# A helical minibinder against a GntR-type protein

The starting design was a 78-residue minibinder that laid two helices against an HTH gntR-type domain-containing protein from Microbacteriaceae. All structures and binding outcomes described here were computed predictions, not experimental measurements.

Target sequence: MSEPLEALVGRLVELATPEPGTTARRLPPERELGEALQMSRGALREHLAVLERLGFLHRTQGRGTYIDAPGDDFVRSWFTISRQLGYLTDAQFARSRMLLEETVAEAAAGLVGDEQVELLRADVDRMIAATLAGDHDAALEADVTFHSRLNAIVDDPILRLMHEGFSHVLRDTIRQRRLRAIEVEEPDDRGVRRTDSVHHAVVDALAAREPDAARRAMRQHFEDWLQLGADDRPR

Starting design: SAAAAEEFFLAGRLFLAYHIAEFRRKRKALEDDDDNDEENKRRRRRYIRFYSRVDDVLQLVMRLVKARQRRRRRRLAQ

Co-folded model of the target and the binder:
């Protein structure tokens, strides 16, 4: 049942047409859908009812049927429940976050303006200052803000939804790994640790408008970050 | 309950399927664009690569969800 529904959703997205003033798209009438999809009307109606119950379809009397995805609340809830019930592990969320963030950095390098580079540099400065002051809550907020600001440069709704979901469920993990980095990393001459200073390489690549360098810097940042989590288990 | 867990996984898989389809539609539109300006061509190639990488991430998450659902089903069948 579920595999046919996945394929159906994909086909409905292809067949739907945009409606002004909304993200929802209008589906062809059920008869036309049945013909295009080579499905009996009974089978089609049964599948559409499941999609409607799950929040992917909305029927408007006299105007037709519309397909749309659930919004931010769905992503937040689904990720939270998945983590709490152990359906997806912290390691799986963290690796998915890494791949997303390196992709965002690559795209942002082609889009970023000078003002946005300076705001990102200010985020890193604030992160470092907070760490040196022992204000680990402020350092965490600056870290999260840096990545949120970077994501906003790309300005893509699904990337924003995914980023927000990962940030929400991994917040305590990020905090703990920041504290671990303070414990195990050697500070430089100014007391700055690599967990904070690595963000400079990302900003420098963005300032230079070099997408591959930005992606590599972000990947290196997250590889180090993942390693901090891997060391937690032996202890 | 078993039924509630199956519906939970289904909702997540359908959400991912929706957005995978959307990203592929956006990528195809860029691939089909025949604007000849060289700067616009370079911009389109960057966006095509970007959408392809995002598709890879969404597919990874989908595989993780499916693998977890299969493991849960196997455990309940024992």
């Amino acid at each position: 049942m579920s595999e046919p529904l996945e394929a159906l959703v994909g086909r409905l997205v292809e067949l739907a047409t945009p409606e002004p003033g909304t993200t929802a798209r209008r589906l062809p009438p059920e008869r036309e859908l049945g013909e295009a999809l080579q499905m009996s009307r009974g089978a089609l109606r049964e599948h559409l009812a499941v999609l409607e119950r799950l929040g992917f379809l909305h029927r408007t009397q006299g105007r037709g049927t519309y397909i749309d995805a659930p919004g931010d609340d769905f992503v937040r809830s689904w990720f939270t429940i998945s983590r709490q019930l152990g359906y997806l592990t912290d390691a799986q969320f963290a690796r998915s976050r890494m791949l997303l963030e390196e992709t965002v950095a690559e795209a942002a390098a082609g889009l970023v303006g000078d003002e946005q580079v300076e705001l990102l540099r200010a985020d890193v400065d604030r992160m470092i200052a907070a760490t040196l002051a022992g204000d680990h809550d402020a350092a965490l907020e600056a870290d999260v803000t840096f990545h949120s600001r970077l994501n906003a440069i790309v300005d893509d709704p699904i990337l924003r939804l995914m980023h927000e979901g990962f940030s929400h469920v991994l917040r305590d993990t990020i905090r703990q790994r920041r504290l671990r980095a303070i414990e195990v990393e050697e500070p430089d001459d100014r007391g700055v640790r690599r967990t904070d200073s690595v963000h400079h390489a990302v900003v420098d690549a963005l300032a230079a408008r070099e997408p591959d360098a930005a992606r590599r810097a972000m990947r290196q940042h997250f590889e180090d970050w993942l390693q901090l989590g891997a060391d937690d288990r032996p202890r | 309950s078993a039924a509630a867990a199956e519906e939970f996984f289904l909702a997540g898989r359908l959400f991912l399927a929706y957005h995978i389809a959307e990203f592929r539609r956006k990528r195809k539109a860029l691939e089909d664009d025949d604007d000849n300006d060289e700067e616009n061509k370079r911009r389109r190639r960057r966006y095509i690569r970007f959408y392809s990488r995002v598709d890879d991430v969404l597919q990874l998450v989908m595989r993780l969800v499916k693998a977890r659902q299969r493991r849960r089903r196997r455990r309940l069948a024992q």

On the binder's first helix, F8, F15 and Y18 met a largely nonpolar target surface that included W78, F74 and V9. On the second, F50 and V57 lay along the target helix running through L99 and A107. Salt bridges reached target residues such as E6, E106 and D156. Each variant was compared with the parent sequence, meaning the best design up to that point.

1. The mutation A to W at position 11 was strongly disfavored by the calculation. Binder A11, on the first helix, had rested against target F74, whereas the variant could not be placed reliably on the target. The site probably had room for a methyl group but not an indole ring.

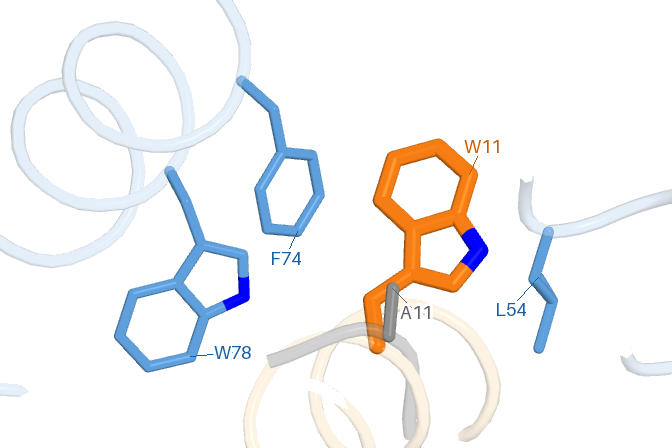
A to W at position 11 beside target L54, F74 and W78, with the old side chain gray, the new one orange and target residues blue. Dashes in these pictures mark polar contacts in a single prediction; only those that persist from model to model count as bonds in the text.

2. Changing F to D at position 9 was predicted to weaken binding. The aspartate still touched target Y87 and added a hydrogen bond to it, but neighboring binder F8 lost its backbone hydrogen bond with target W78. The new polar contact apparently did not repay the loss of an aromatic face.

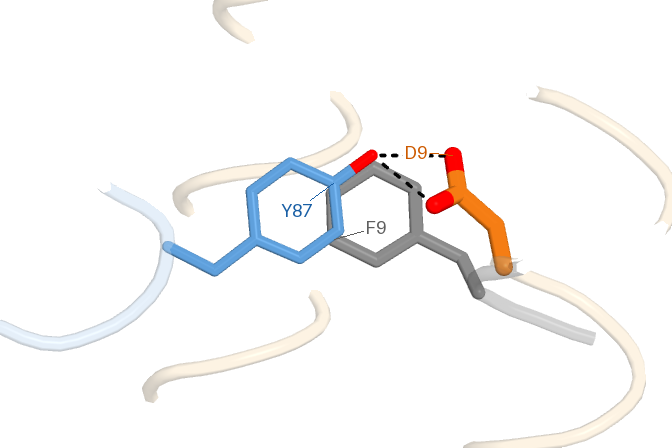
F to D at position 9, with target Y87.

3. The variant with V to A at position 65 underperformed in silico. On the second helix, valine had leaned on target W78, which alanine only grazed. Valine's branched side chain seems to have provided useful nonpolar reach.

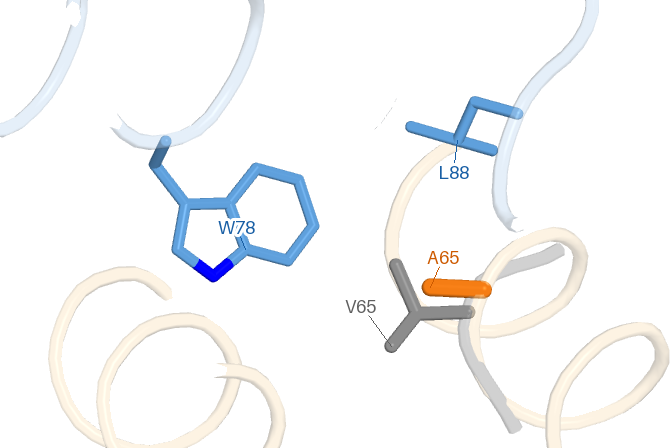
V to A at position 65, with target W78 and L88.

4. R to Y at position 53 was predicted to be harmful. Tyrosine preserved the second helix's contact with target T103 but gave up the salt bridge to target E106. That pairing likely outweighed any repulsion between the arginine and nearby target R215.

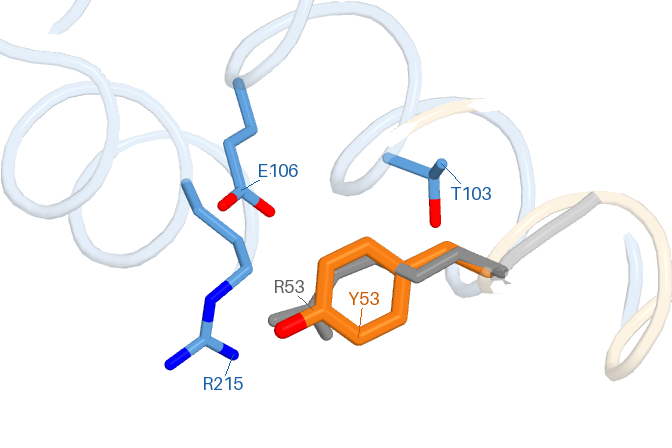
R to Y at position 53, near target T103, E106 and R215.

5. Together, E to F at position 22 and F to S at position 50 were disfavored by the calculation. The first traded a salt bridge with target R25 for simple packing. The second removed a ring that had spanned target T103, A107, V154 and L159, leaving contact with A107 alone. Either loss could have been responsible.

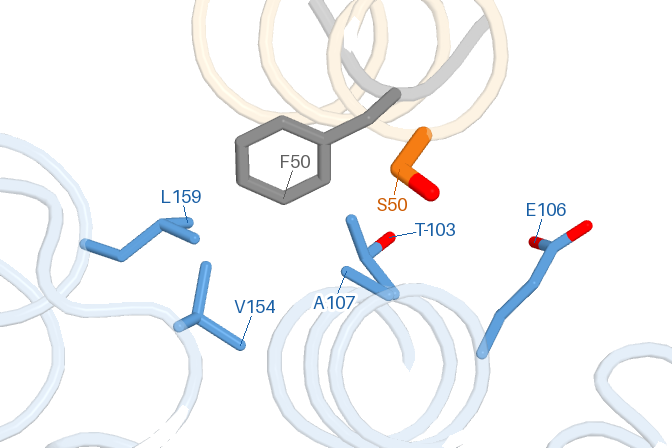
F to S at position 50, among target T103, E106, A107, V154 and L159.

6. Combining R to W at position 25 with R to Y at position 53 was predicted to weaken binding greatly. In the parent sequence, binder R25 lay near the like-charged target R25, and binder R53 paired with target E106. The variant yielded no dependable bound arrangement, so contacts could not explain why it fared worse than the tyrosine alone.

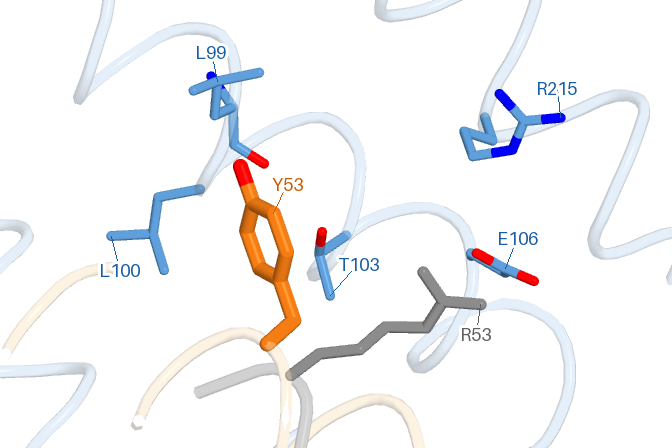
R to Y at position 53, with target L99, L100, T103, E106 and R215.

7. A variant carrying R to N at position 13 and K to R at position 66 underperformed badly in silico. Both original residues had formed salt bridges with target E6, and binder R13 had also hydrogen-bonded to target S2. The variant's placement was uncertain. Loss of charge at position 13 was a plausible cause, though neither mutation was tested alone.

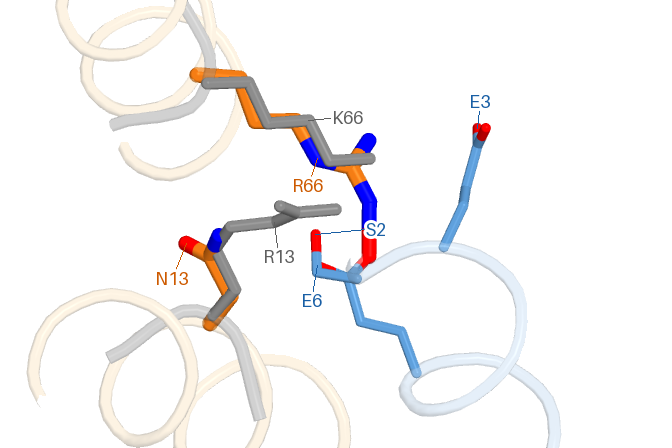
R to N at position 13 and K to R at position 66, with target S2, E3 and E6.

8. A to M at position 17 was disfavored by the calculation. Alanine had touched target E6, and methionine reached V9 and G10 as well. However, binder F15 and F23 lost contact with target I158 and D156, respectively, suggesting that the added bulk unsettled the first helix.

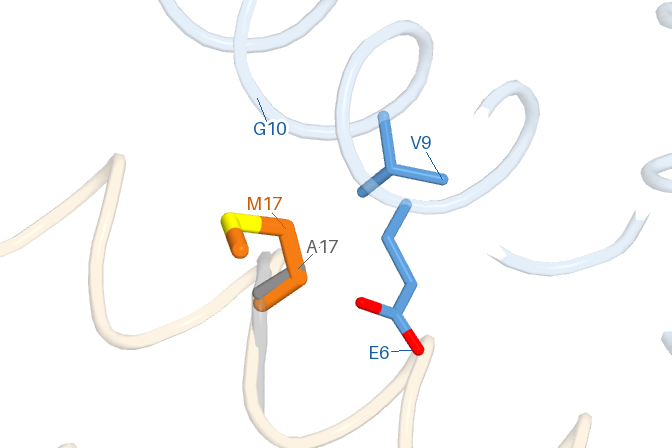
A to M at position 17, beside target E6, V9 and G10.

9. R to I at position 46, together with L to H at position 60, was predicted to strengthen binding greatly. Arginine had only brushed target G110, whereas isoleucine settled against A107, G110 and L111, a patch suited to a compact hydrophobic group. Histidine met target L99 more fully than leucine had. Nearby on the second helix, binder R42 and Y47 gained hydrogen bonds to the target backbone, although some packing was lost, including that of binder F23 against target D156. The two mutations' contributions could not be separated, and both entered the parent sequence.

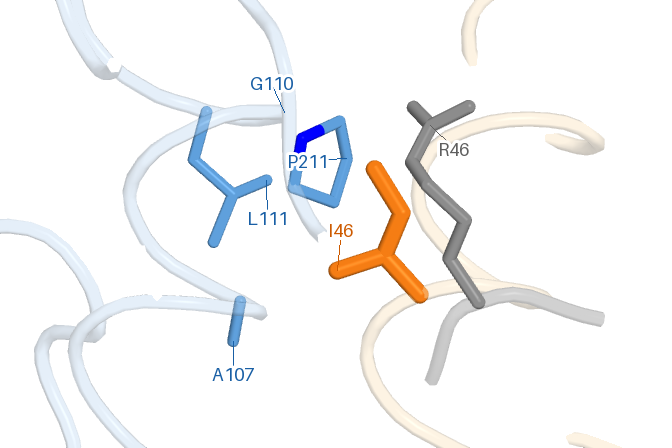
R to I at position 46, with target A107, G110, L111 and P211.

10. On this new parent sequence, R to W at position 25 was predicted to be harmless. Tryptophan removed a positive charge near target R25 and lay against that residue and target P18. The apparent relief brought no advantage, and the mutation was not kept.

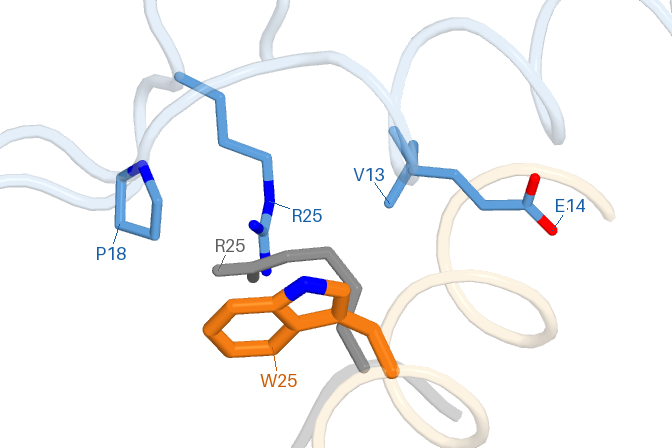
R to W at position 25, near target V13, E14, P18 and R25.

11. E to Q at position 7 left predicted binding about the same. Glutamine maintained contact with target L54 while losing the salt bridge to target R53, which suggests that this bridge contributed little. The parent sequence retained glutamate.

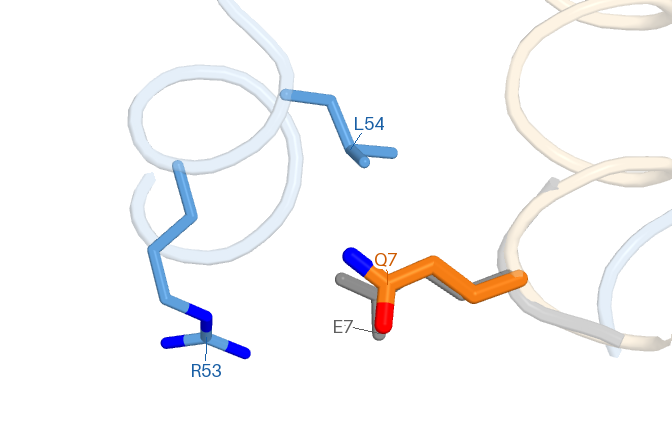
E to Q at position 7, with target R53 and L54.

12. The variant with F to A at position 23 outperformed the parent sequence in silico. Alanine scarcely reached target I158, on which the ring had rested, but binder F50 and Y51 now met target D156, and binder H60 met target S96. Trimming the first helix may have let the second sit closer. This mutation was carried forward.

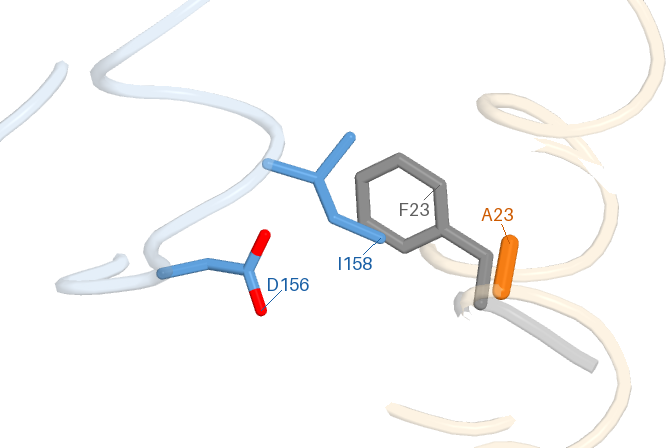
F to A at position 23, beside target D156 and I158.

13. R to L at position 53 with L to K at position 58 was predicted to be very harmful. Like the earlier tyrosine, binder L53 touched target T103 but could not pair with E106. Binder K58 lost the leucine's contact with target M162 and only skimmed I158. A broken salt bridge and a charge beside nonpolar residues may both have contributed.

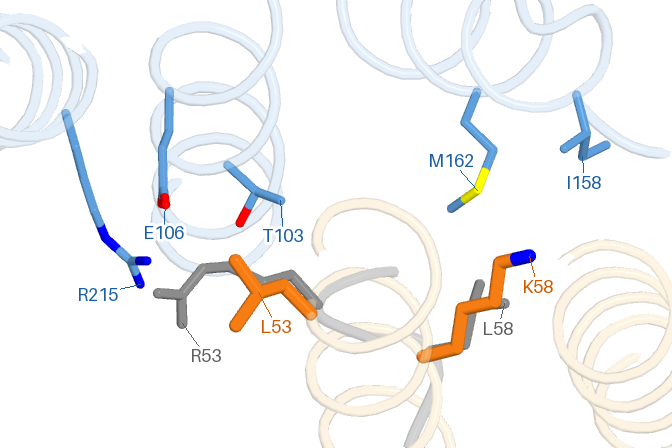
R to L at position 53 and L to K at position 58, with target T103, E106, I158, M162 and R215.

14. Pairing F to W at position 15 with R to K at position 43 was neither favored nor disfavored by the calculation. Tryptophan stayed against target P70, F74 and V75, exchanged A69 for F56, L161 and M162, and hydrogen-bonded to the P70 backbone. Lysine touched target L111 as arginine had. The pocket seemed to accept either aromatic residue, and neither mutation was adopted.

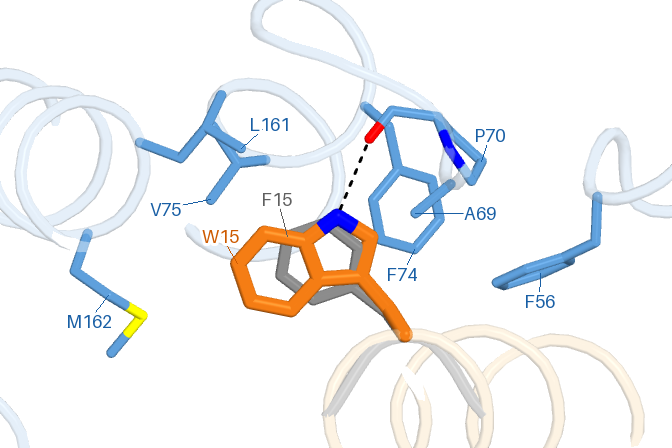
F to W at position 15, among target F56, A69, P70, F74, V75, L161 and M162.

15. L to P at position 10 was predicted to weaken binding. Leucine had nestled among target S2, L5 and L54, while proline made no consistent contact. Lacking a backbone amide hydrogen, proline may also have distorted the first helix, in keeping with the shifted contacts of binder E7 and F8.

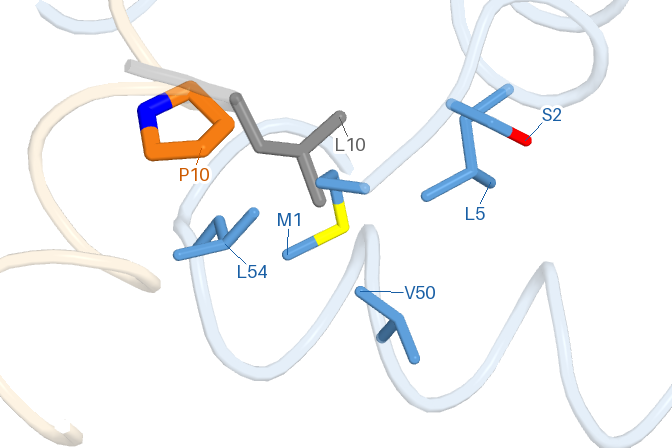
L to P at position 10, with target M1, S2, L5, V50 and L54.

16. Y to R at position 47 with R to A at position 68 made little difference in silico. Binder R47 kept the hydrogen bond to the target V154 backbone but lost the tyrosine's packing against L111 and V154. Binder A68 still touched target Y87, to which binder R71 and R72 gained hydrogen bonds, perhaps in compensation. The parent sequence stayed unchanged.

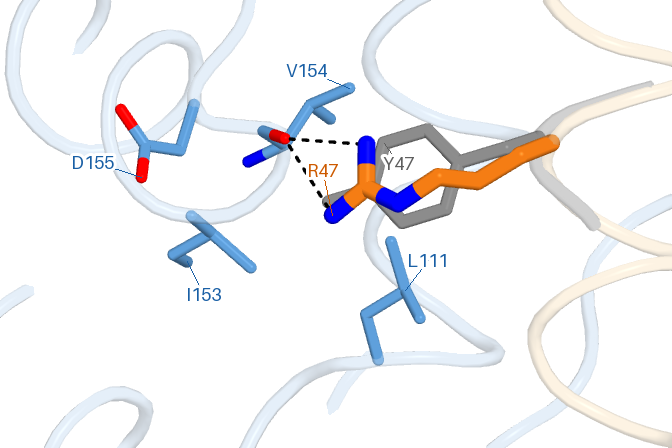
Y to R at position 47, near target L111, I153, V154 and D155.

The best design was variant 12, which the calculation strongly favored over the start. It carried F to A at position 23, R to I at position 46 and L to H at position 60, and its interface was modelled with confidence.

Final design: SAAAAEEFFLAGRLFLAYHIAEARRKRKALEDDDDNDEENKRRRRIYIRFYSRVDDVLQHVMRLVKARQRRRRRRLAQ

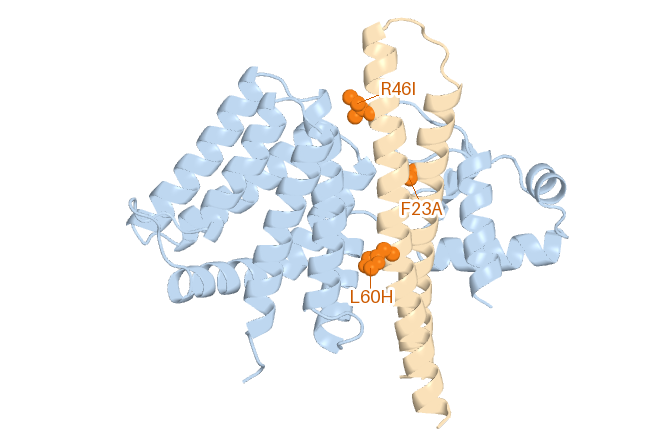
The whole final complex, with the target pale blue, the binder pale orange and side chains that differ from the start as orange spheres.

On the binder's first helix, the predictions favored a mix of large and small nonpolar side chains. Aromatic residues suited positions 9 and 15, leucine suited 10, and alanine did better than the larger residues tried at 11, 17 and 23. Binder F8 and Y18 made broad contacts but were never varied. On the second helix, the predictions favored valine at 65, arginine at 53 facing target E106, and the combination of binder I46 and H60. Paired mutations gave less direct support for hydrophobic residues at 50 and 58, and for arginine at 13 facing target E6.

Binder positions 7, 43, 47 and 68 tolerated the substitutions tried, as did 25 when mutated alone. The calculations argued against crowding the alanine sites, putting proline in the first helix, placing charges at the nonpolar contacts of positions 9 and perhaps 58, and giving up the salt bridge to target E106.